A proline in a surface loop, with a leucine beside it and a second proline close by, lies at the center of a binding site on a peptidase A2 domain-containing protein from unclassified Candidatus Rokubacteria.

The target sequence, possibly one domain of that protein, was: MPAEHRAAALRLRAPQPRPTPPPGAPPEGATFTFDRRAPITVAVRLNGVPLTLVVDTGAERTVLSPAVMERAGFGGQPGRPIRIVGATGEAAAKLVTVPLLDVAGARIGPVAVIVHELPPAGRAERVDGLLGRDVLDAFTLTVDTASGRATLMLR

The starting design, a 66-residue minibinder, was: DELIYRFENGNYTHESRRRDGRIFIILYDKENDSEIVMEIDEEQARSYREFFRRHGDWRPIRPRRR

The two are predicted to dock like this:
């Protein structure tokens, strides 16, 4: 059984989407390019701090590094201690609920994020975290691998 | 210490308080039984209040008055 996600993952929900936008408002989201030979990354802001997150549809919950949480002013927040299971076994982490994330220009919140250090992803430069299904389910993600373009739009 | 506003939905309680001229957001996550308390400025306070009032199923909770 997927024990690593039993308690937290079964309760993972994207923040509720916005109500229907006012007439004439632009769609919330962005189109961006990516290196077809590297993970897809997206611009996120937490408390005004710009982040680069890997889009990870295989992750049930969004993960941010401790360094990012410190920079965004969450370093003093105790959070909830949790256990996570990864490729190398079980590790301690914590869960911190942030009020608001700006994901590709769309605001979403609150989001309970896992705070844990991430290993480098292959040849990728250091990234600030993983954007998981808890957030991604509020968006329509379209990927055109031929052109190296992606669209992430709040539905 | 003065309560500015409080909103609640099924998963969260969110309030803002003024303490000695400083503004704080307090966000309680009911599902995870965890809380953050973070100082914010006036512009952030207005932005959070507007966002939570307009989005999702948030309900304002009237502060008790004396």
């Amino acid at each position: 059984m997927p024990a690593e996600h039993r308690a937290a993952a079964l309760r993972l929900r994207a923040p509720q989407p916005r109500p229907t936008p006012p007439p004439g408002a632009p769609p919330e989201g962005a189109t961006f390019t990516f290196d077809r030979r590297a993970p897809i990354t997206v611009a996120v802001r937490l408390n005004g701090v710009p982040l680069t997150l890997v889009v990870d549809t295989g992750a049930e919950r969004t993960v941010l590094s401790p360094a990012v949480m410190e920079r965004a002013g969450f370093g003093g927040q105790p959070g909830r201690p949790i256990r996570i299971v990864g490729a190398t076994g079980e590790a301690a982490a914590k869960l911190v609920t942030v009020p608001l994330l700006d994901v590709a220009g769309a605001r979403i919140g609150p989001v309970a994020v896992i705070v844990h250090e991430l290993p480098p992803a292959g040849r990728a430069e250091r990234v600030d975290g993983l954007l998981g299904r808890d957030v991604l389910d509020a968006f329509t993600l379209t990927v055109d691998t031929a052109s190296g373009r992606a669209t992430l739009m709040l539905r | 210490d003065e309560l500015i506003y409080r909103f609640e939905n099924g998963n969260y309680t969110h309030e803002s308080r003024r303490r000695d001229g400083r503004i704080f957001i307090i966000l309680y996550d009911k599902e995870n039984d965890s809380e953050i308390v973070m100082e914010i400025d006036e512009e952030q306070a207005r932005s959070y209040r507007e966002f939570f009032r307009r989005h999702g199923d948030w309900r304002p909770i009237r502060p008790r008055r004396r």

All structures here were modeled, so every effect on binding is a prediction rather than a measurement.

The central proline, target Pro99, was surrounded by binder Ile25, Leu27 and Ile36 from two strands, and by Tyr48 and Phe52 from the helix. Around this nonpolar cluster, the binder made hydrogen bonds to target Asn47, Gln77, Thr97 and Arg107. Each trial applied one or two swaps to the baseline, meaning the best design so far.

The first trial, Phe52Trp, enlarged a helix residue that rested on target Pro99 and Pro110. Predicted binding was far weaker, and the binder could not be placed reliably. The indole may have been too bulky for the space beside the prolines.

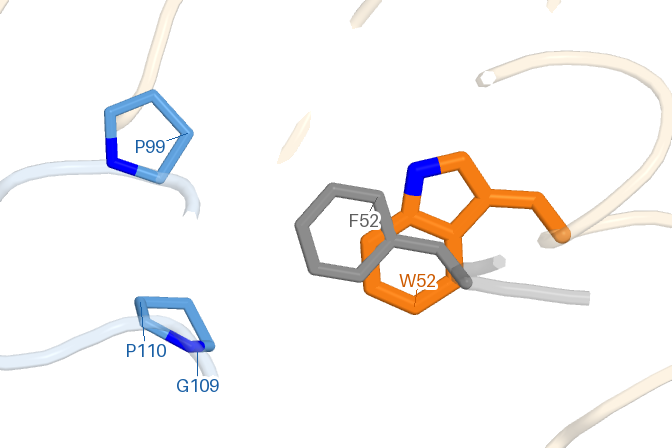
Phe52Trp near target Pro99, Gly109 and Pro110, with the old side chain gray, the new one orange and target residues blue. Here and below, any dashes link polar atoms that lie close in one sampled model; a bond that most other predictions lack is treated as absent in the text.

Leu27Arg/Asp57Glu changed a strand leucine that touched target Thr97, Pro99 and Pro110, and a loop aspartate with no lasting contact. Predicted binding was about the same, and the swaps were set aside. The binder now sat differently, with Arg27 against target Ala138 and Leu154 and hydrogen-bonded to the Arg155 backbone. The tie therefore did not show that the proline patch accepted a charge.

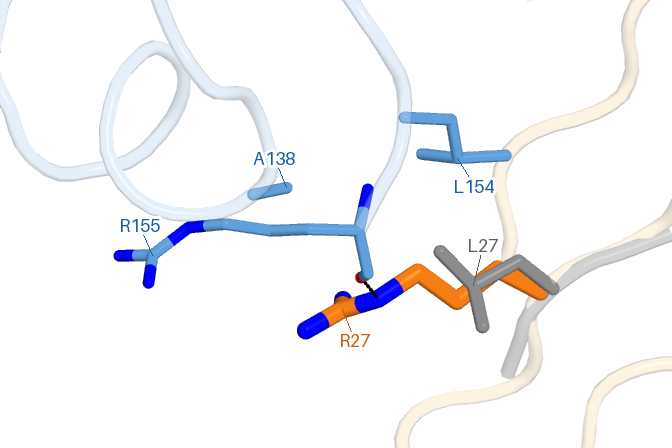
Leu27Arg with target Ala138, Leu154 and Arg155, the old binder overlaid on the new pose.

Glu31Phe/Phe52His altered a loop glutamate that had no steady partner and the ring lying on both target prolines. The variant underperformed badly in silico, with no dependable binding mode. The smaller, more polar histidine may have covered the prolines poorly, though the loop swap could also have contributed.

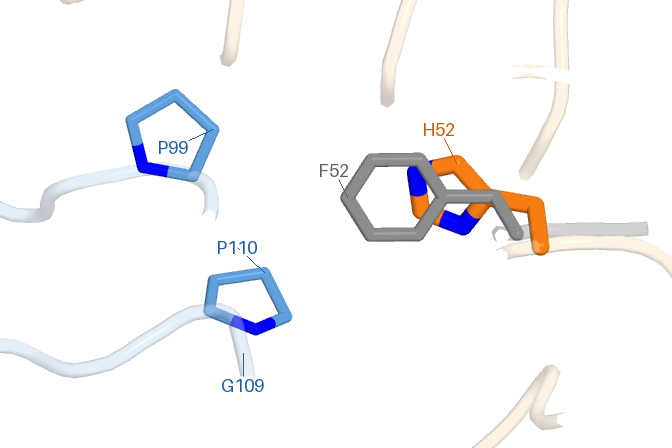
Phe52His overlaid on the earlier pose, beside target Pro99, Gly109 and Pro110.

Tyr12Ile/Phe51Ile replaced two aromatics, a strand tyrosine on target Thr97 and Pro110 and a helix phenylalanine on target Leu100, Arg107 and Ile108. The pair was predicted to weaken binding greatly, and no credible complex emerged. Branched side chains probably could not reproduce the broad faces of the rings, but the two effects were not separable.

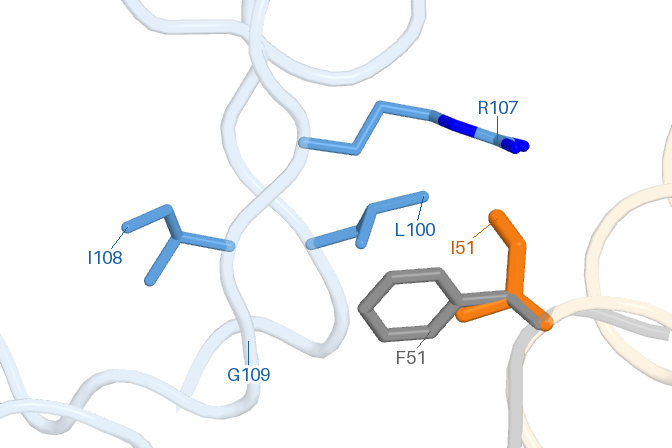
Phe51Ile overlaid near target Leu100, Arg107, Ile108 and Gly109.

Asp29Met exchanged a strand aspartate that both touched and hydrogen-bonded to target Thr97. The design was predicted to bind much more weakly, and its position became uncertain. Methionine is a poor partner for a threonine hydroxyl, so the hydrogen bond was a likely loss.

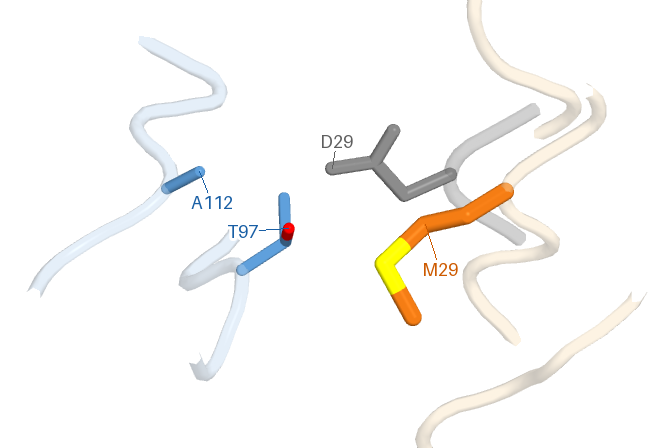
Asp29Met overlaid near target Thr97 and Ala112.

Glu31Asp/Glu35Asp shortened two acidic residues, of which only Glu35 reached the target, grazing Gln77. Predicted binding fell steeply, leaving no trustworthy pose. Such sparse contacts did not explain the result.

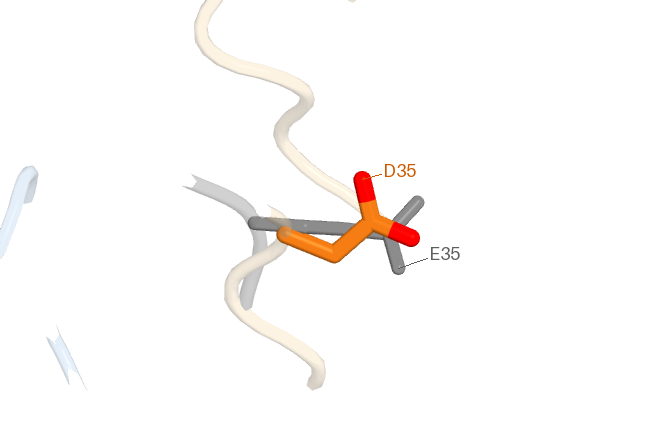
Glu35Asp overlaid on the earlier pose, with no target residue near enough to draw.

Phe52Met/Asp57Gln put a flexible chain in place of the ring on the target prolines and neutralized the unengaged loop aspartate. Together they were predicted to diminish binding sharply, and the binder found no settled position. Losing the flat ring was a plausible cause, although neither swap was tested alone.

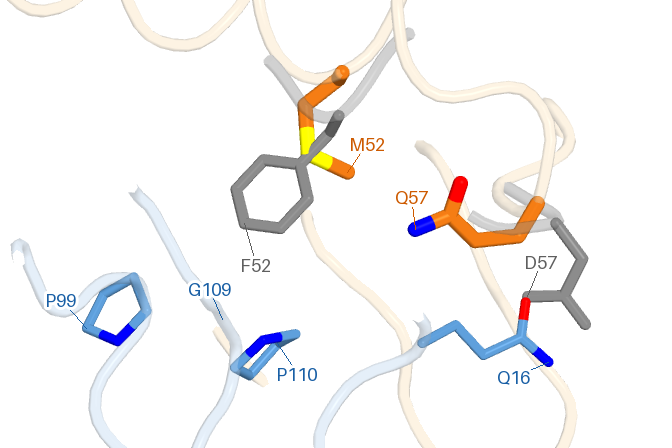
Phe52Met/Asp57Gln overlaid near target Gln16, Pro99, Gly109 and Pro110.

Asp57Glu, now by itself, added one methylene to that loop residue, which lacked a regular target partner. It underperformed by a wide margin in silico and gave no reliable complex. The contacts offered no reason, but the result cautioned against blaming the preceding loss on Met52 alone.

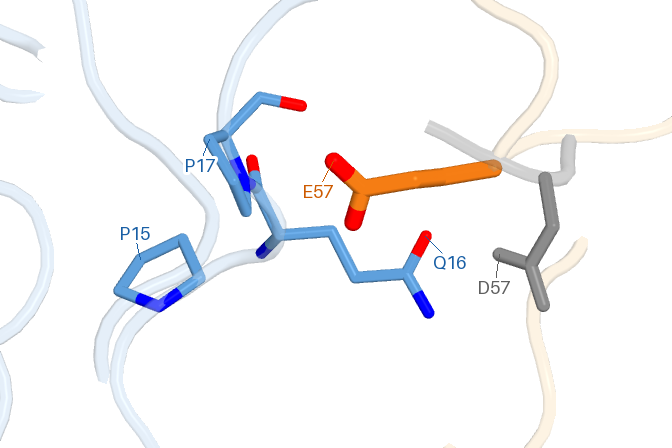
Asp57Glu overlaid near target Pro15, Gln16 and Pro17.

Tyr12Met/Gly56Leu removed the ring on target Thr97 and Pro110 and gave a side chain to a loop glycine without stable contacts. Predicted binding was much weaker, and the docking was uncertain. Either reduced aromatic packing or strain in the loop could have been responsible, since glycine permits backbone angles that leucine resists.

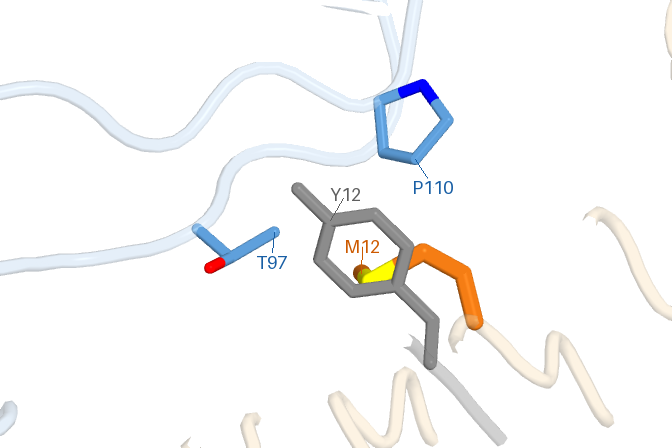
Tyr12Met beside target Thr97 and Pro110.

Phe51Arg introduced a charge where the phenyl ring met target Leu100, Arg107 and Ile108. The swap was predicted to weaken binding severely, and no clear pose remained. A cation was presumably ill suited to a nonpolar surface bordered by another arginine.

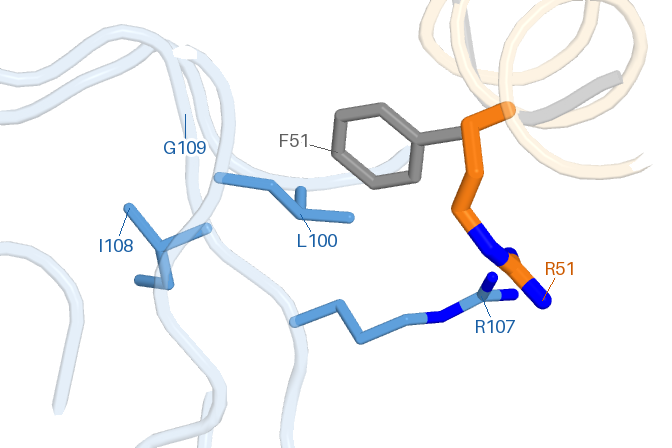
Phe51Arg overlaid near target Leu100, Arg107, Ile108 and Gly109.

Phe51Tyr kept the ring that touched those same residues and added a hydroxyl. This variant was also predicted to bind far more weakly, without a dependable placement. Taken with the isoleucine and arginine variants, it suggested a preference for a wholly nonpolar ring, perhaps because the hydroxyl had no partner.

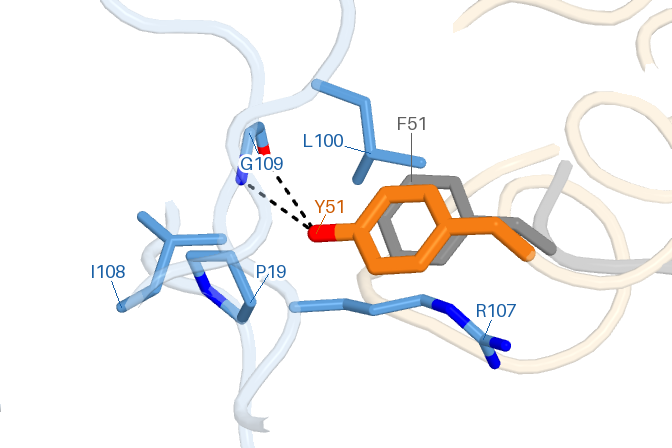
Phe51Tyr among target Pro19, Leu100, Arg107 and Ile108.

Ser47Thr added a methyl group to a helix serine that hydrogen-bonded to target Arg107. Predicted binding was stronger, and the variant became the baseline. Thr47 only brushed target Leu100 and Arg107, but the binder shifted and its Tyr48 gained a hydrogen bond to target Asn47. The benefit may thus have come from reseating the helix more than from direct contact.

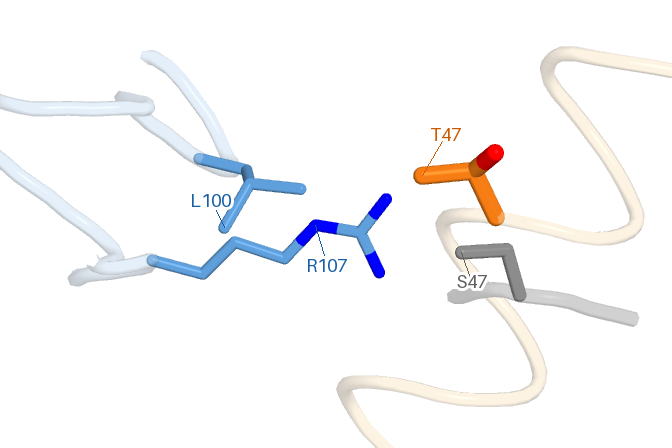
Ser47Thr beside target Leu100 and Arg107.

On this baseline, Leu27Phe/Tyr48Phe enlarged the leucine on target Thr97, Pro99 and Pro110, and removed the hydroxyl from a tyrosine that bonded to target Asn47 while lying on Pro99 and Leu100. The design underperformed heavily in silico and could not be docked with confidence. Crowding at position 27, the missing hydrogen bond, or both might have accounted for it.

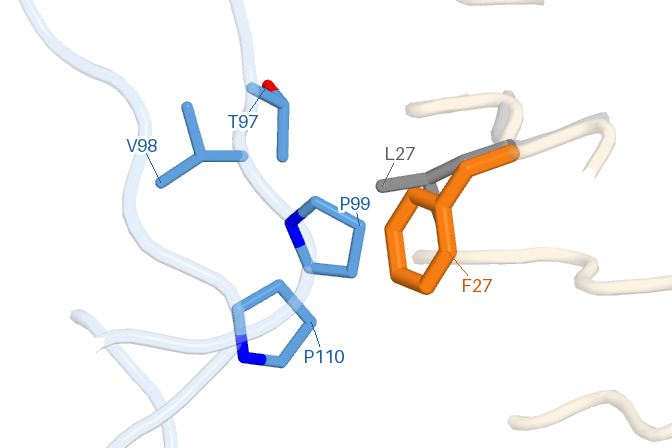
Leu27Phe with target Thr97, Val98, Pro99 and Pro110.

Tyr12Arg replaced a ring that now leaned on target Pro110 alone. It was predicted to diminish binding greatly, leaving the pose unresolved. As with the earlier isoleucine and methionine variants, the loss was consistent with a need for an aromatic face against this proline.

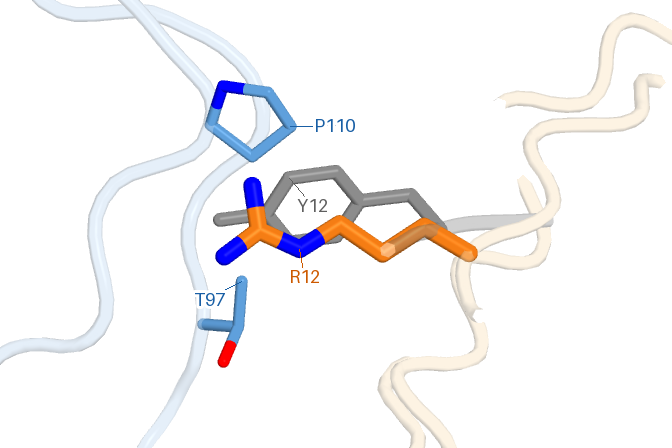
Tyr12Arg overlaid near target Thr97 and Pro110.

Tyr12Phe removed only the hydroxyl from the ring on target Pro110. Predicted binding was essentially unchanged, and tyrosine stayed. In a shifted pose, Phe12 lay against target Thr97 and Pro110, implying that the ring mattered more than its hydroxyl.

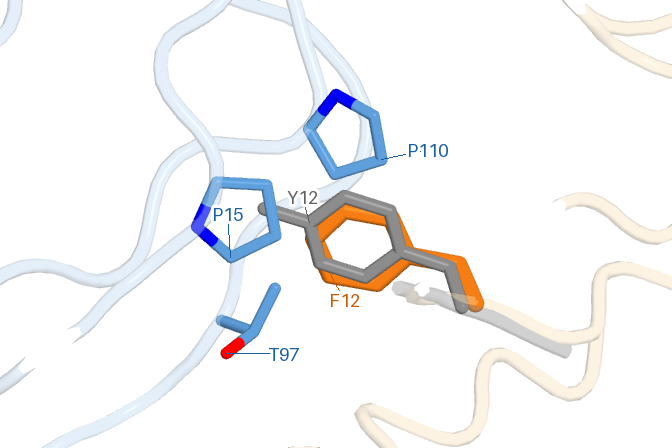
Tyr12Phe near target Pro15, Thr97 and Pro110.

Ser34Thr/Phe52Tyr modified a strand serine that skimmed target Arg80, Leu95 and Thr97, and the helix ring then resting on target Pro110. The pair was predicted to strengthen binding, and both swaps joined the baseline. The binder moved, and Tyr52 hydrogen-bonded to the backbone of target Pro99, while Thr34 made the same light contacts plus one with target Gly79. Unlike tryptophan, histidine or methionine, tyrosine preserved the phenyl shape while adding a donor at its tip. That was an attractive explanation, but the credit could not be divided between the swaps.

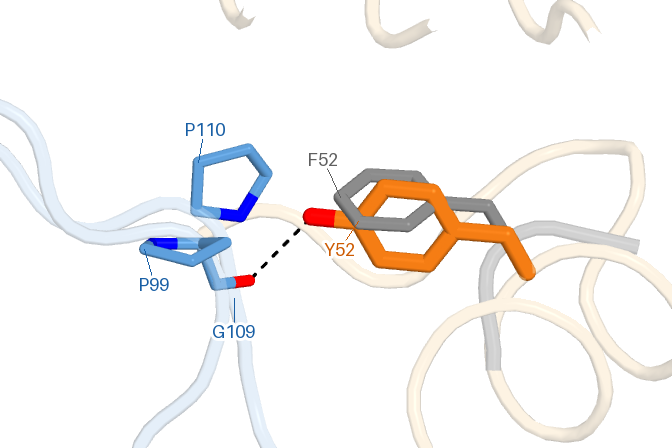
Phe52Tyr beside target Pro99, Gly109 and Pro110.

Gln44Arg exchanged a helix glutamine that hydrogen-bonded to target Asn47. Predicted binding was far weaker, with no convincing arrangement of the two chains. Glutamine can both donate and accept hydrogen bonds, whereas the longer, charged arginine only donates and probably could not maintain the pairing.

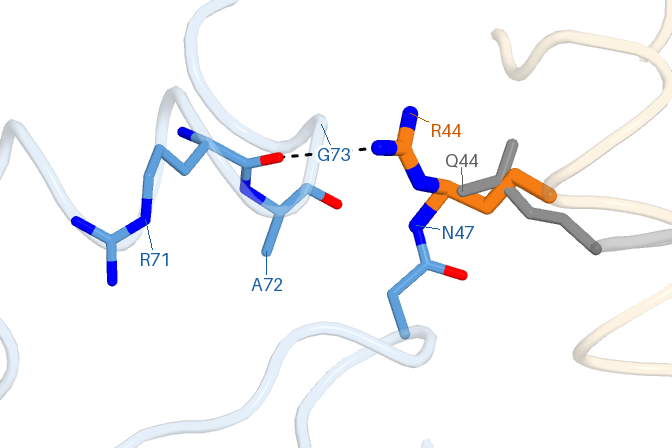
Gln44Arg near target Asn47, Arg71, Ala72 and Gly73.

His14Phe placed a nonpolar ring at a strand position with no persistent target contact. It outperformed the baseline in silico and was carried forward. Phe14 only grazed target Pro99, but as the pose adjusted, binder Thr34 gained a hydrogen bond to target Thr97 and binder Ile25 left Pro99. The gain may again have been largely indirect.

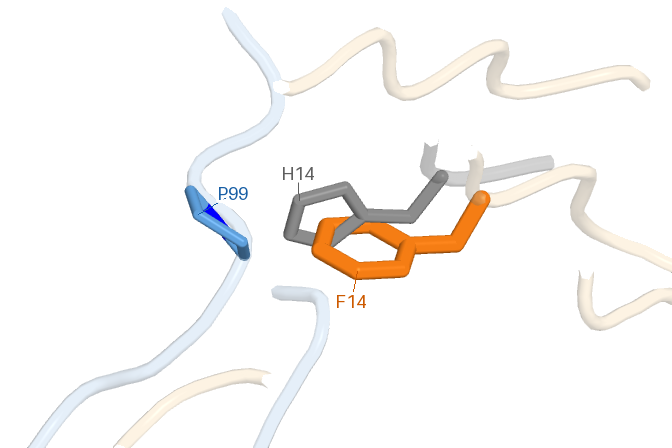
His14Phe beside target Pro99.

Met38Leu put a branched side chain in place of a strand methionine lying on target Gly73 and Phe74. The variant was predicted to bind about as tightly, so methionine was retained. Leucine touched the same two residues despite a shift in pose, suggesting that either aliphatic shape could serve.

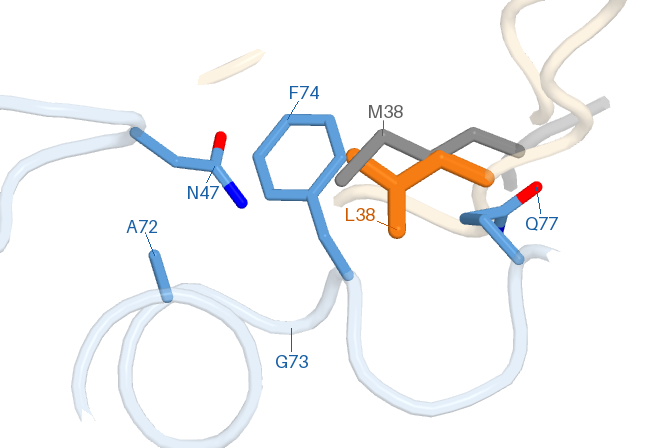
Met38Leu near target Asn47, Gly73, Phe74 and Gln77.

The best design overall carried His14Phe/Ser34Thr/Ser47Thr/Phe52Tyr. It was predicted to bind far more tightly than the starting design, through a confidently modeled interface.

Its sequence was: DELIYRFENGNYTFESRRRDGRIFIILYDKENDTEIVMEIDEEQARTYREFYRRHGDWRPIRPRRR

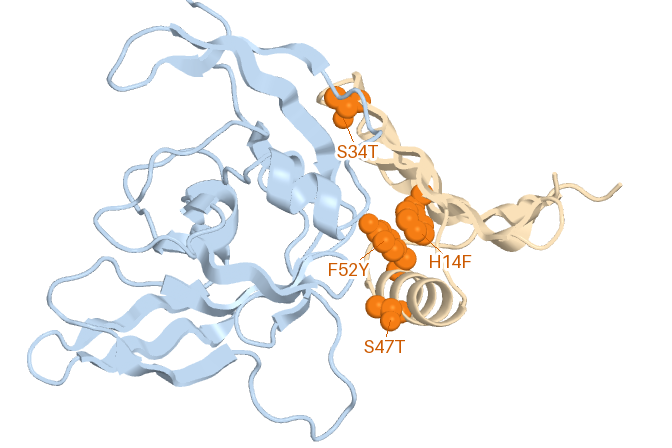
The final complex, with the target pale blue, the binder pale orange and side chains that differ from the start as orange spheres.

For this target, the predictions favored a closely fitted nonpolar cover over Pro99, Leu100 and Pro110. On the binder, that meant tyrosine or phenylalanine at 12, leucine at 27, phenylalanine at 51, and tyrosines at 48 and 52, hydrogen-bonded to target Asn47 and the Pro99 backbone, respectively. Binder Ile36, which was never varied, and methionine or leucine at 38 extended the cover to target Phe74.

At the rim, the predictions favored matched polar partners, with binder Asp29 and Thr34 for target Thr97 and binder Gln44 for target Asn47. Binder Thr47 and Phe14 were also preferred, apparently for how they seated the rest of the interface. The changes to avoid were nonaromatic residues at 12, a hydroxyl or charge at 51, departures from the single six-membered ring at 52, methionine at 29 and arginine at 44. Even conservative swaps of peripheral acidic residues, such as Asp57Glu, could carry a large predicted cost.